Designing a minibinder for an Immunity protein 35 domain

A phenylalanine sits on one of the target's beta strands, its aromatic ring offering a flat, greasy surface for a helix to rest against. The target is an Immunity protein 35 domain-containing protein from Actinomycetes, and the sequence here may be just one domain of it.

Target sequence: METESGESYEGISEDLLFELIGELSYPDNSFLTIESQGSGDQWYVVVTLDSDDRLEVEYRNPERREHRVVPGGTASRVASDVTIWVSSVVHR

The starting design, a 77-residue minibinder: SPPTLDEVIAALRRIAEENAGEDVSRPIRLPRPGLPPDVVVEIPIPAPPSVEDARQYLRLRKMADMIIREQAAALAQ

The two are predicted to dock like this:
Amino acid sequence: METESGESYEGISEDLLFELIGELSYPDNSFLTIESQGSGDQWYVVVTLDSDDRLEVEYRNPERREHRVVPGGTASRVASDVTIWVSSVVHR
Amino acid sequence: SPPTLDEVIAALRRIAEENAGEDVSRPIRLPRPGLPPDVVVEIPIPAPPSVEDARQYLRLRKMADMIIREQAAALAQ
Repeated sequence: METESGESYEGISEDLLFELIGELSYPDNSFLTIESQGSGDQWYVVVTLDSDDRLEVEYRNPERREHRVVPGGTASRVASDVTIWVSSVVHR
Repeated sequence: SPPTLDEVIAALRRIAEENAGEDVSRPIRLPRPGLPPDVVVEIPIPAPPSVEDARQYLRLRKMADMIIREQAAALAQ
């Protein structure tokens, strides 16, 4: 996981994601990204904070032909939903 | 010199054309300063092929938003 400000983390947990979403700030640290590792088709998630303090989540998994950009709601909802989605694409 | 709003919009359109998404018809809508608020530029949301392309796109969107806000503020003077 990597933030726009350049902080990098090799794992993800719902608690860490919630904490990092809470650190987002427009415009200087306005998004974070989570991506697959390895040489295959790359899935990713982007969590973005806009200038109105609204969250947006982009999910992309080329293997499943999945791409969607959705309003995120609260930070706790986004942390939960993203954690669930990432678990589903990793197969644990 | 910094890019103009038209140059940023052109870059966003090129990314959307090169990376057309399969689903949602939910384009981004960018107002133009000095025109009525219902006169907007619509750009389809791209499906970037990599996380780096997604970051590039988001930086351009933020740049367009900041230019639009700056120009709107200047007109309000």

The structures and binding outcomes described here are all computational estimates, with no measurements behind them.

That phenylalanine is F31. In the starting design, the binder's second helix lay across it, reaching from the target's strand residues T33, E35 and Y44 to a target loop carrying Y26 and P27. The binder loop leading into this helix ran past the target's R60, H67 and V69. Each mutant below was made from the best design so far and compared with it.

1. The first mutant, P48V/K62V, had much weaker predicted binding. In the binder's loop, the backbone of P48 had hydrogen-bonded to the target's Y44 and R60; valine kept the bond to R60 but only leaned against Y44. On the helix, K62 had formed a salt bridge with the target's E4, rested against Y26 and P27, and hydrogen-bonded to S30 and the P27 backbone. Valine there merely grazed P27 and S30. The binder also shifted on the target, and with both replacements made together, neither could be singled out as the cause.

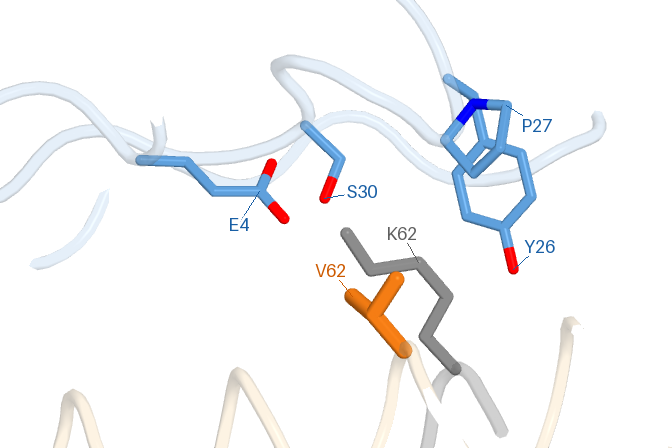
K62V beside the target's E4, Y26, P27 and S30, with the old side chain in gray, the new one in orange and target residues in blue. Each close-up shows one of several predicted models, with close polar atoms joined by dashes; the description keeps to bonds found in a majority of the models.

2. R61K was predicted to be harmless, though it brought no gain. The arginine, on the binder's second helix, had made a salt bridge with the target's E56, while the shorter lysine kept the positive charge but found no lasting partner. That suggests this bridge contributed little, as often happens when water competes for surface charges. The starting design stayed in place.

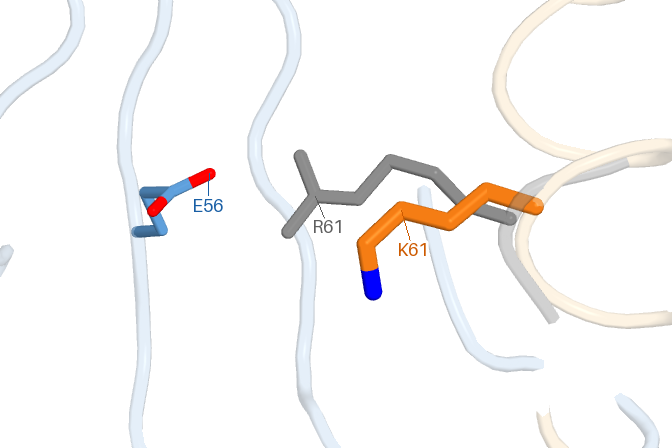
R61K shown with the target's E56.

3. With D23E/K62H, predicted affinity decreased sharply. D23, in a binder loop, had only brushed the target's H67 and R68, whereas K62 had been closely engaged with the target's E4, Y26, P27 and S30. Histidine is shorter and stiffer than lysine and usually uncharged, so it may have suited that spot poorly. However, the mutant could not be placed reliably on the target, which left no new contacts to read and no way to apportion the loss.

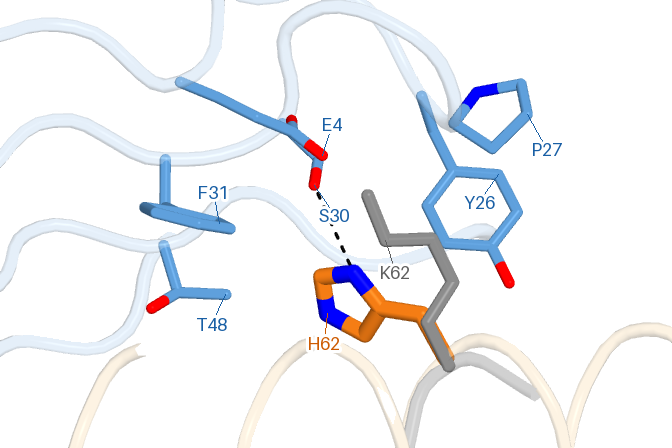
K62H among the target's E4, Y26, P27, S30, F31 and T48.

4. A47E made predicted binding stronger. Alanine, in the loop before the binder's second helix, had rested against the target's H67. Glutamate kept that contact and also reached the target's R60, lying along it and forming a salt bridge. Nearby, the backbone of the binder's P49 gained a hydrogen bond to the same arginine. A negative side chain probably helped secure this whole stretch of loop around the positive charge. This mutant became the best design so far.

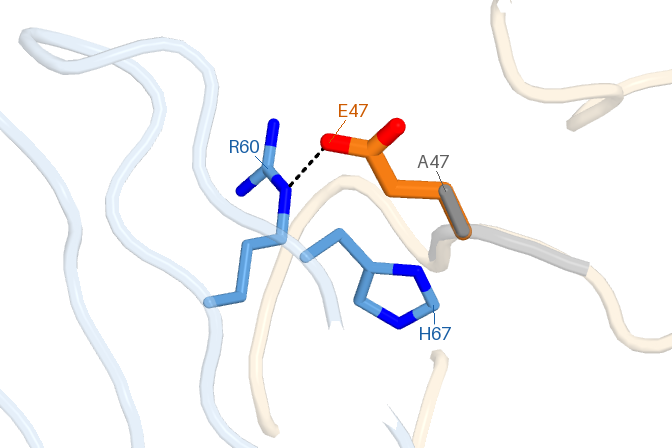
A47E next to the target's R60 and H67.

5. The pair R26F/K62R was predicted to be very harmful. The binder's R26, in a loop, had made no consistent contact with the target, while K62 still had its salt bridge to the target's E4 and its contacts around P27. Arginine preserved the charge at position 62 with a broader tip, and phenylalanine put an aromatic ring in place of the charge at position 26. No dependable bound arrangement emerged, so the contacts could not show which replacement mattered.

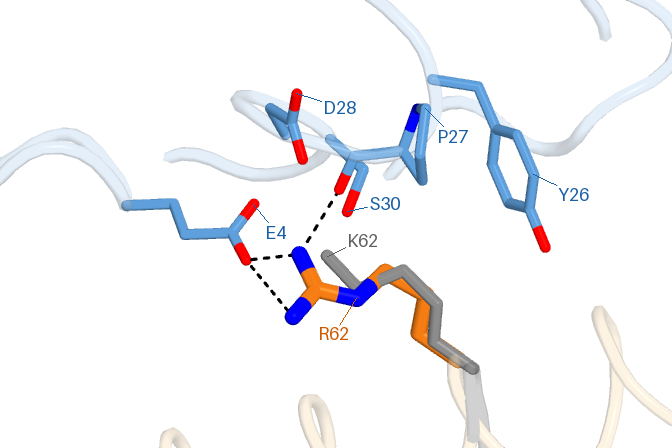
K62R with the target's E4, Y26, P27, D28 and S30.

6. M66Q left predicted affinity about where it was. Methionine, a turn along the binder's helix from position 62, had lain against the target's P27. Glutamine, similar in length but polar, made only glancing contact with the target's Y26 and P27. Close hydrophobic packing here seemed dispensable, but with nothing gained, methionine was retained.

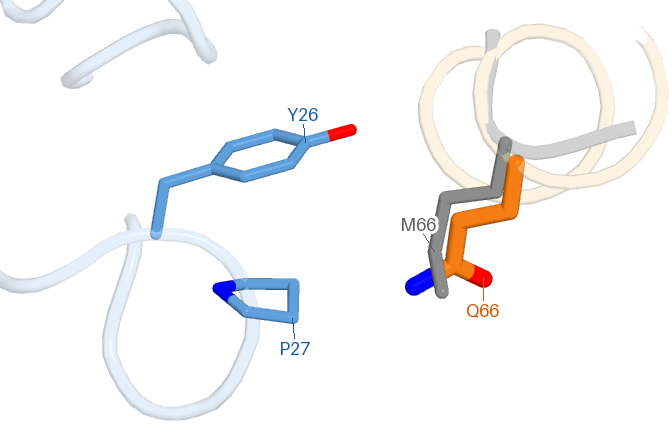
M66Q near the target's Y26 and P27.

7. Predicted binding was far weaker for E47F/R61Y. Both of the original binder residues had made salt bridges, E47 from the loop to the target's R60 and R61 from the helix to the target's E56. Bulky, uncharged rings can make neither, and the binder's position on the target became uncertain. Since R61K had given up the E56 bridge at little cost, losing the glutamate is a plausible cause, although tyrosine may have brought trouble of its own.

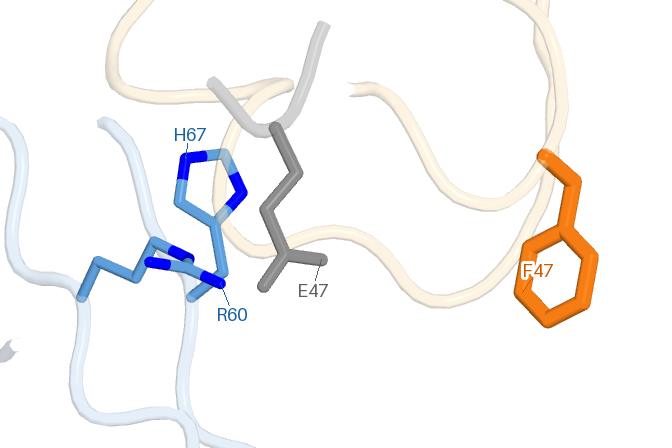
E47F laid onto the earlier design's pose, with the target's R60 and H67.

8. A54V/K62R brought a large decrease in predicted affinity. At the two helix positions, little appeared to change: valine sat against the target's Y44 as alanine had, and arginine kept lysine's contacts except for the hydrogen bond to the target's S30. The binder's loop changed more. E47 lost its salt bridge to the target's R60, and the backbones of P48 and P49 lost their hydrogen bonds to the target's Y44 and R60, respectively. A new hydrogen bond to the target's H67 and added packing on its V69 and S51 evidently did not compensate. Extra bulk on the helix may have nudged the loop, though neither replacement was tested alone.

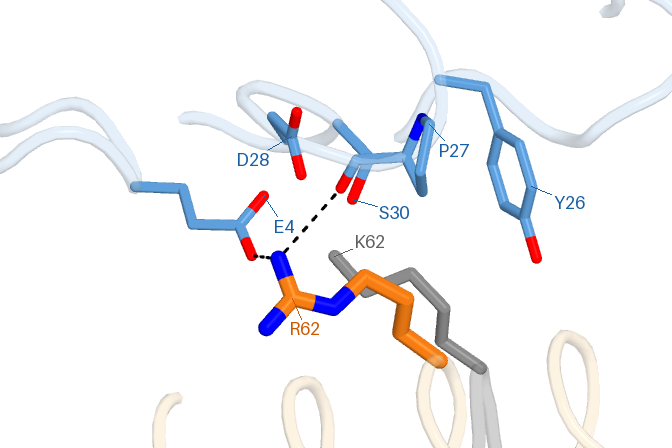
K62R in this mutant, alongside the target's E4, Y26, P27, D28 and S30.

9. On its own, D65G was predicted to be highly harmful. The aspartate, on the binder's second helix, had hydrogen-bonded to the target's Y26, and without it the model gave no trustworthy placement of the binder. Glycine has no side chain to make that bond and also tends to destabilize helices, so either effect could have contributed.

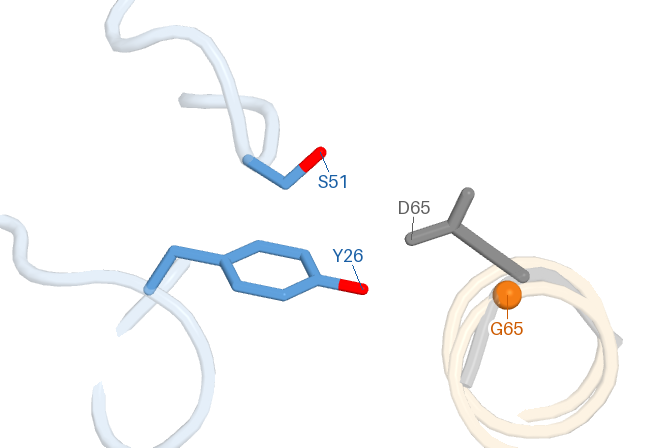
D65G laid onto the earlier design's pose, with the target's Y26 and S51.

10. R26L/D65Q weakened predicted binding greatly. The binder's loop residue R26 had no regular partner on the target, whereas D65 had its bond to the target's Y26. Again, the complex was too uncertain to interpret. Glutamine suits helices and can form hydrogen bonds, so together with D65G this hints that aspartate's short reach or negative charge mattered. The accompanying leucine keeps that inference tentative.

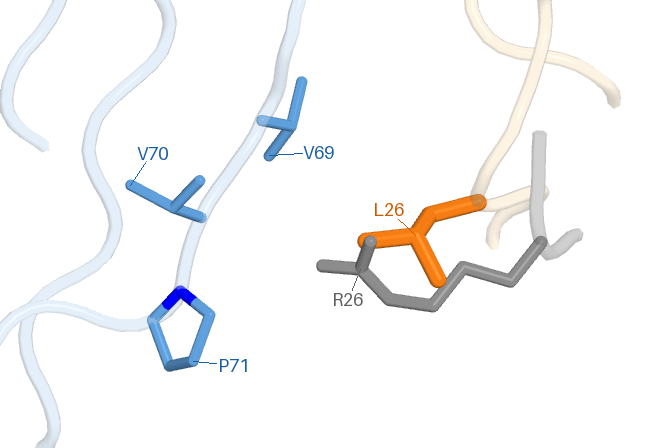
R26L with the target's V69, V70 and P71.

11. For I45V/L58M, predicted affinity decreased. In the binder's loop, isoleucine and valine alike only skimmed the target's V69. On the helix, L58 had nestled against the target's F31 and V46, while methionine kept F31 and exchanged V46 for T48. Branched leucine may fit that patch better than the more flexible methionine, although a cost from I45V cannot be excluded.

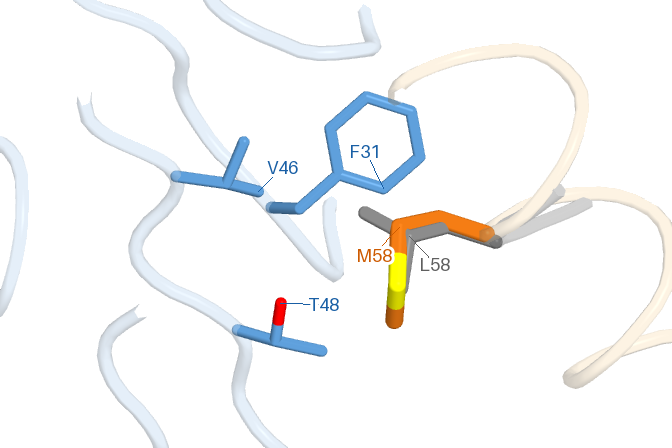
L58M beside the target's F31, V46 and T48.

12. R55A/K62T was predicted to be helpful. Both replacements shortened long, positive side chains on the binder's helix. R55 had made salt bridges with the target's E2 and E35, lain against F31 and T33, and hydrogen-bonded to T33; alanine kept only the contact with F31. Threonine at 62 gave up lysine's salt bridge and hydrogen bonds but stayed snug against the target's Y26 and P27, which valine in the first mutant had not. The binder's M66 also settled against the target's Y26, while its E52 came close to the target's E35, a potentially repulsive pairing. These contacts do not readily explain the gain. Smaller side chains may have let the helix seat more comfortably, but neither can take the credit alone. Both joined A47E in the best design so far.

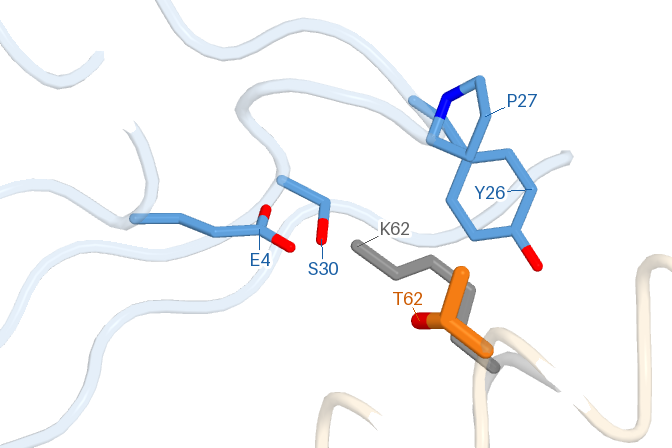
K62T with the target's E4, Y26, P27 and S30.

13. E47A, a return to the starting residue, made predicted binding much weaker. Alanine in the binder's loop still touched the target's H67, but the packing and salt bridge with the target's R60 were gone. As a single replacement mirroring the fourth mutant, it showed that the predictions still favored glutamate here after the helix had changed.

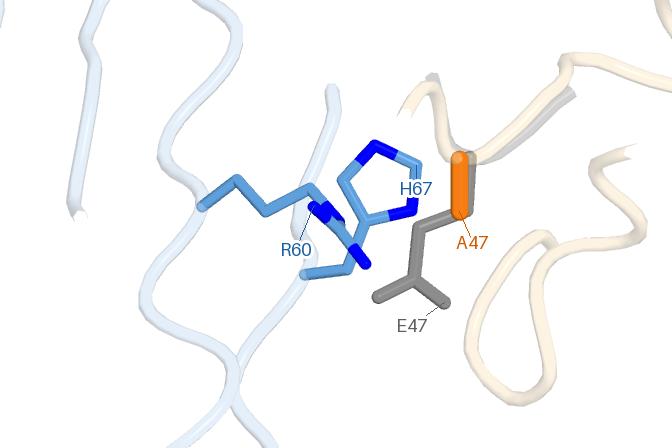
E47A next to the target's R60 and H67.

14. Predicted affinity fell with R26Y. In the best design so far, this binder loop arginine lightly brushed the target's V69, and tyrosine made no persistent contact at all. So small a difference at the interface does not explain the loss. An effect on the binder's own shape or charge is possible, and it means the earlier replacements at position 26 cannot be assumed harmless.

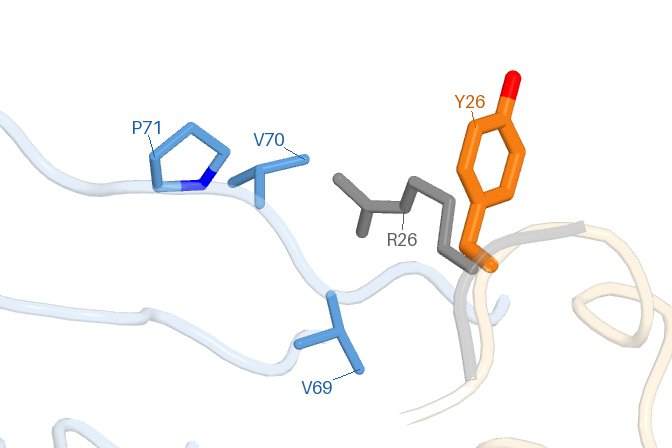
R26Y near the target's V69, V70 and P71.

15. A55T was predicted to be harmful. Threonine met the target's F31 just as alanine had, but two turns along the binder's helix, T62 lost its packing against the target's P27. Threonine branches close to the backbone and is less comfortable in a helix than alanine, so it may have altered how the helix lay on the target.

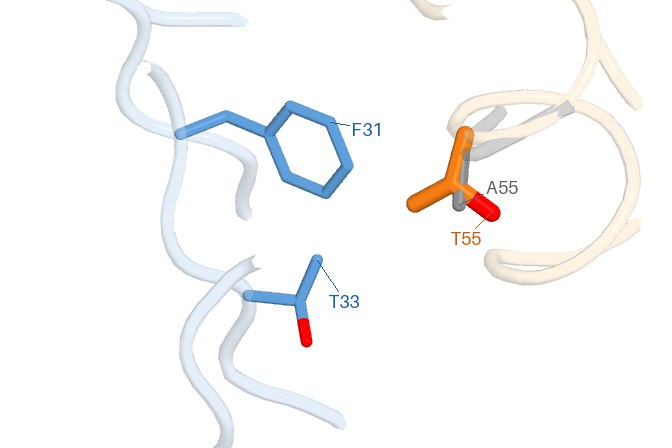
A55T beside the target's F31 and T33.

16. P49A caused a steep drop in predicted affinity. The backbone at this binder loop position hydrogen-bonded to the target's R60 both before and after, so the contacts offer no explanation. Proline restricts backbone motion, and it may have held the loop in a shape ready to meet the target. The proline was kept.

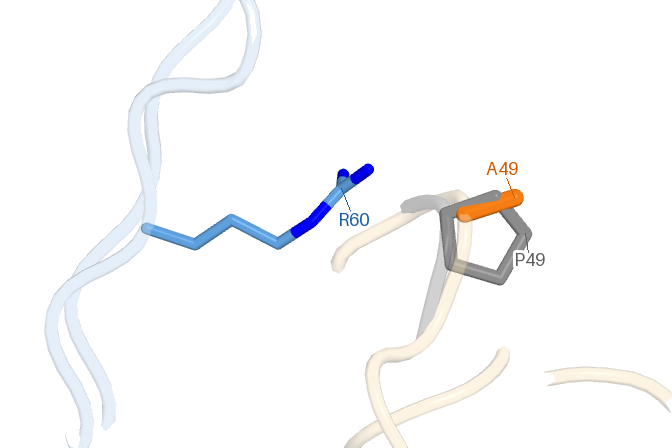
P49A shown with the target's R60.

The best design overall was the twelfth mutant, carrying A47E/R55A/K62T. Its predicted binding was far stronger than that of the starting design, and its interface was modelled with confidence.

Final sequence: SPPTLDEVIAALRRIAEENAGEDVSRPIRLPRPGLPPDVVVEIPIPEPPSVEDAAQYLRLRTMADMIIREQAAALAQ

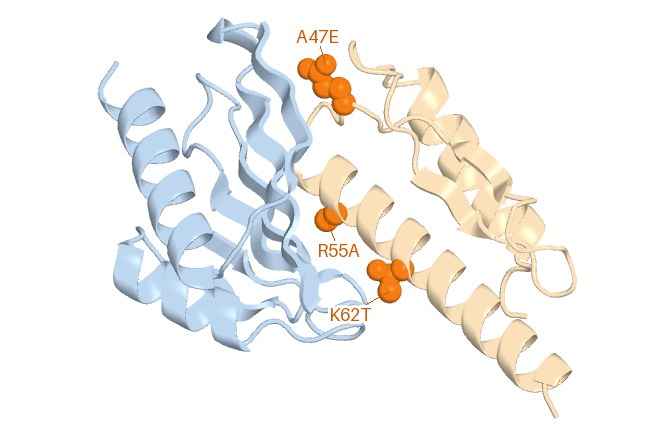
The whole final complex, with the target in pale blue, the binder in pale orange and the side chains from A47E/R55A/K62T as orange spheres.

Against this target, the predictions most clearly favor a binder loop that engages the target's R60. That means glutamate at binder position 47 for the salt bridge, followed by P48 and P49, whose backbones hydrogen-bond to the same arginine. Single replacements support E47 and P49, while the case for P48 rests on a paired change.

Along the binder's helix, the predictions favor compact, hydrophobic side chains facing the target's strands: V51 and A54 against the target's Y44, and A55 and L58 against its F31, although V51 was never varied. Farther on, they favor threonine at 62, tested together with alanine at 55, against the target's Y26 and P27, and aspartate at 65 to hydrogen-bond with that tyrosine. There was some latitude at binder positions 61 and 66, which accepted lysine and glutamine, respectively.

The predictions argue against removing the binder's acids at 47 and 65, replacing its proline at 49, or putting threonine at 55 or tyrosine at 26. Valine, histidine and arginine at 62 appeared only in much poorer mutants, though always with a second replacement. Salt bridges were not all worth keeping: those to the target's E2, E4, E35 and E56 could be given up, while every mutant that lost the one to its R60 had far weaker predicted binding.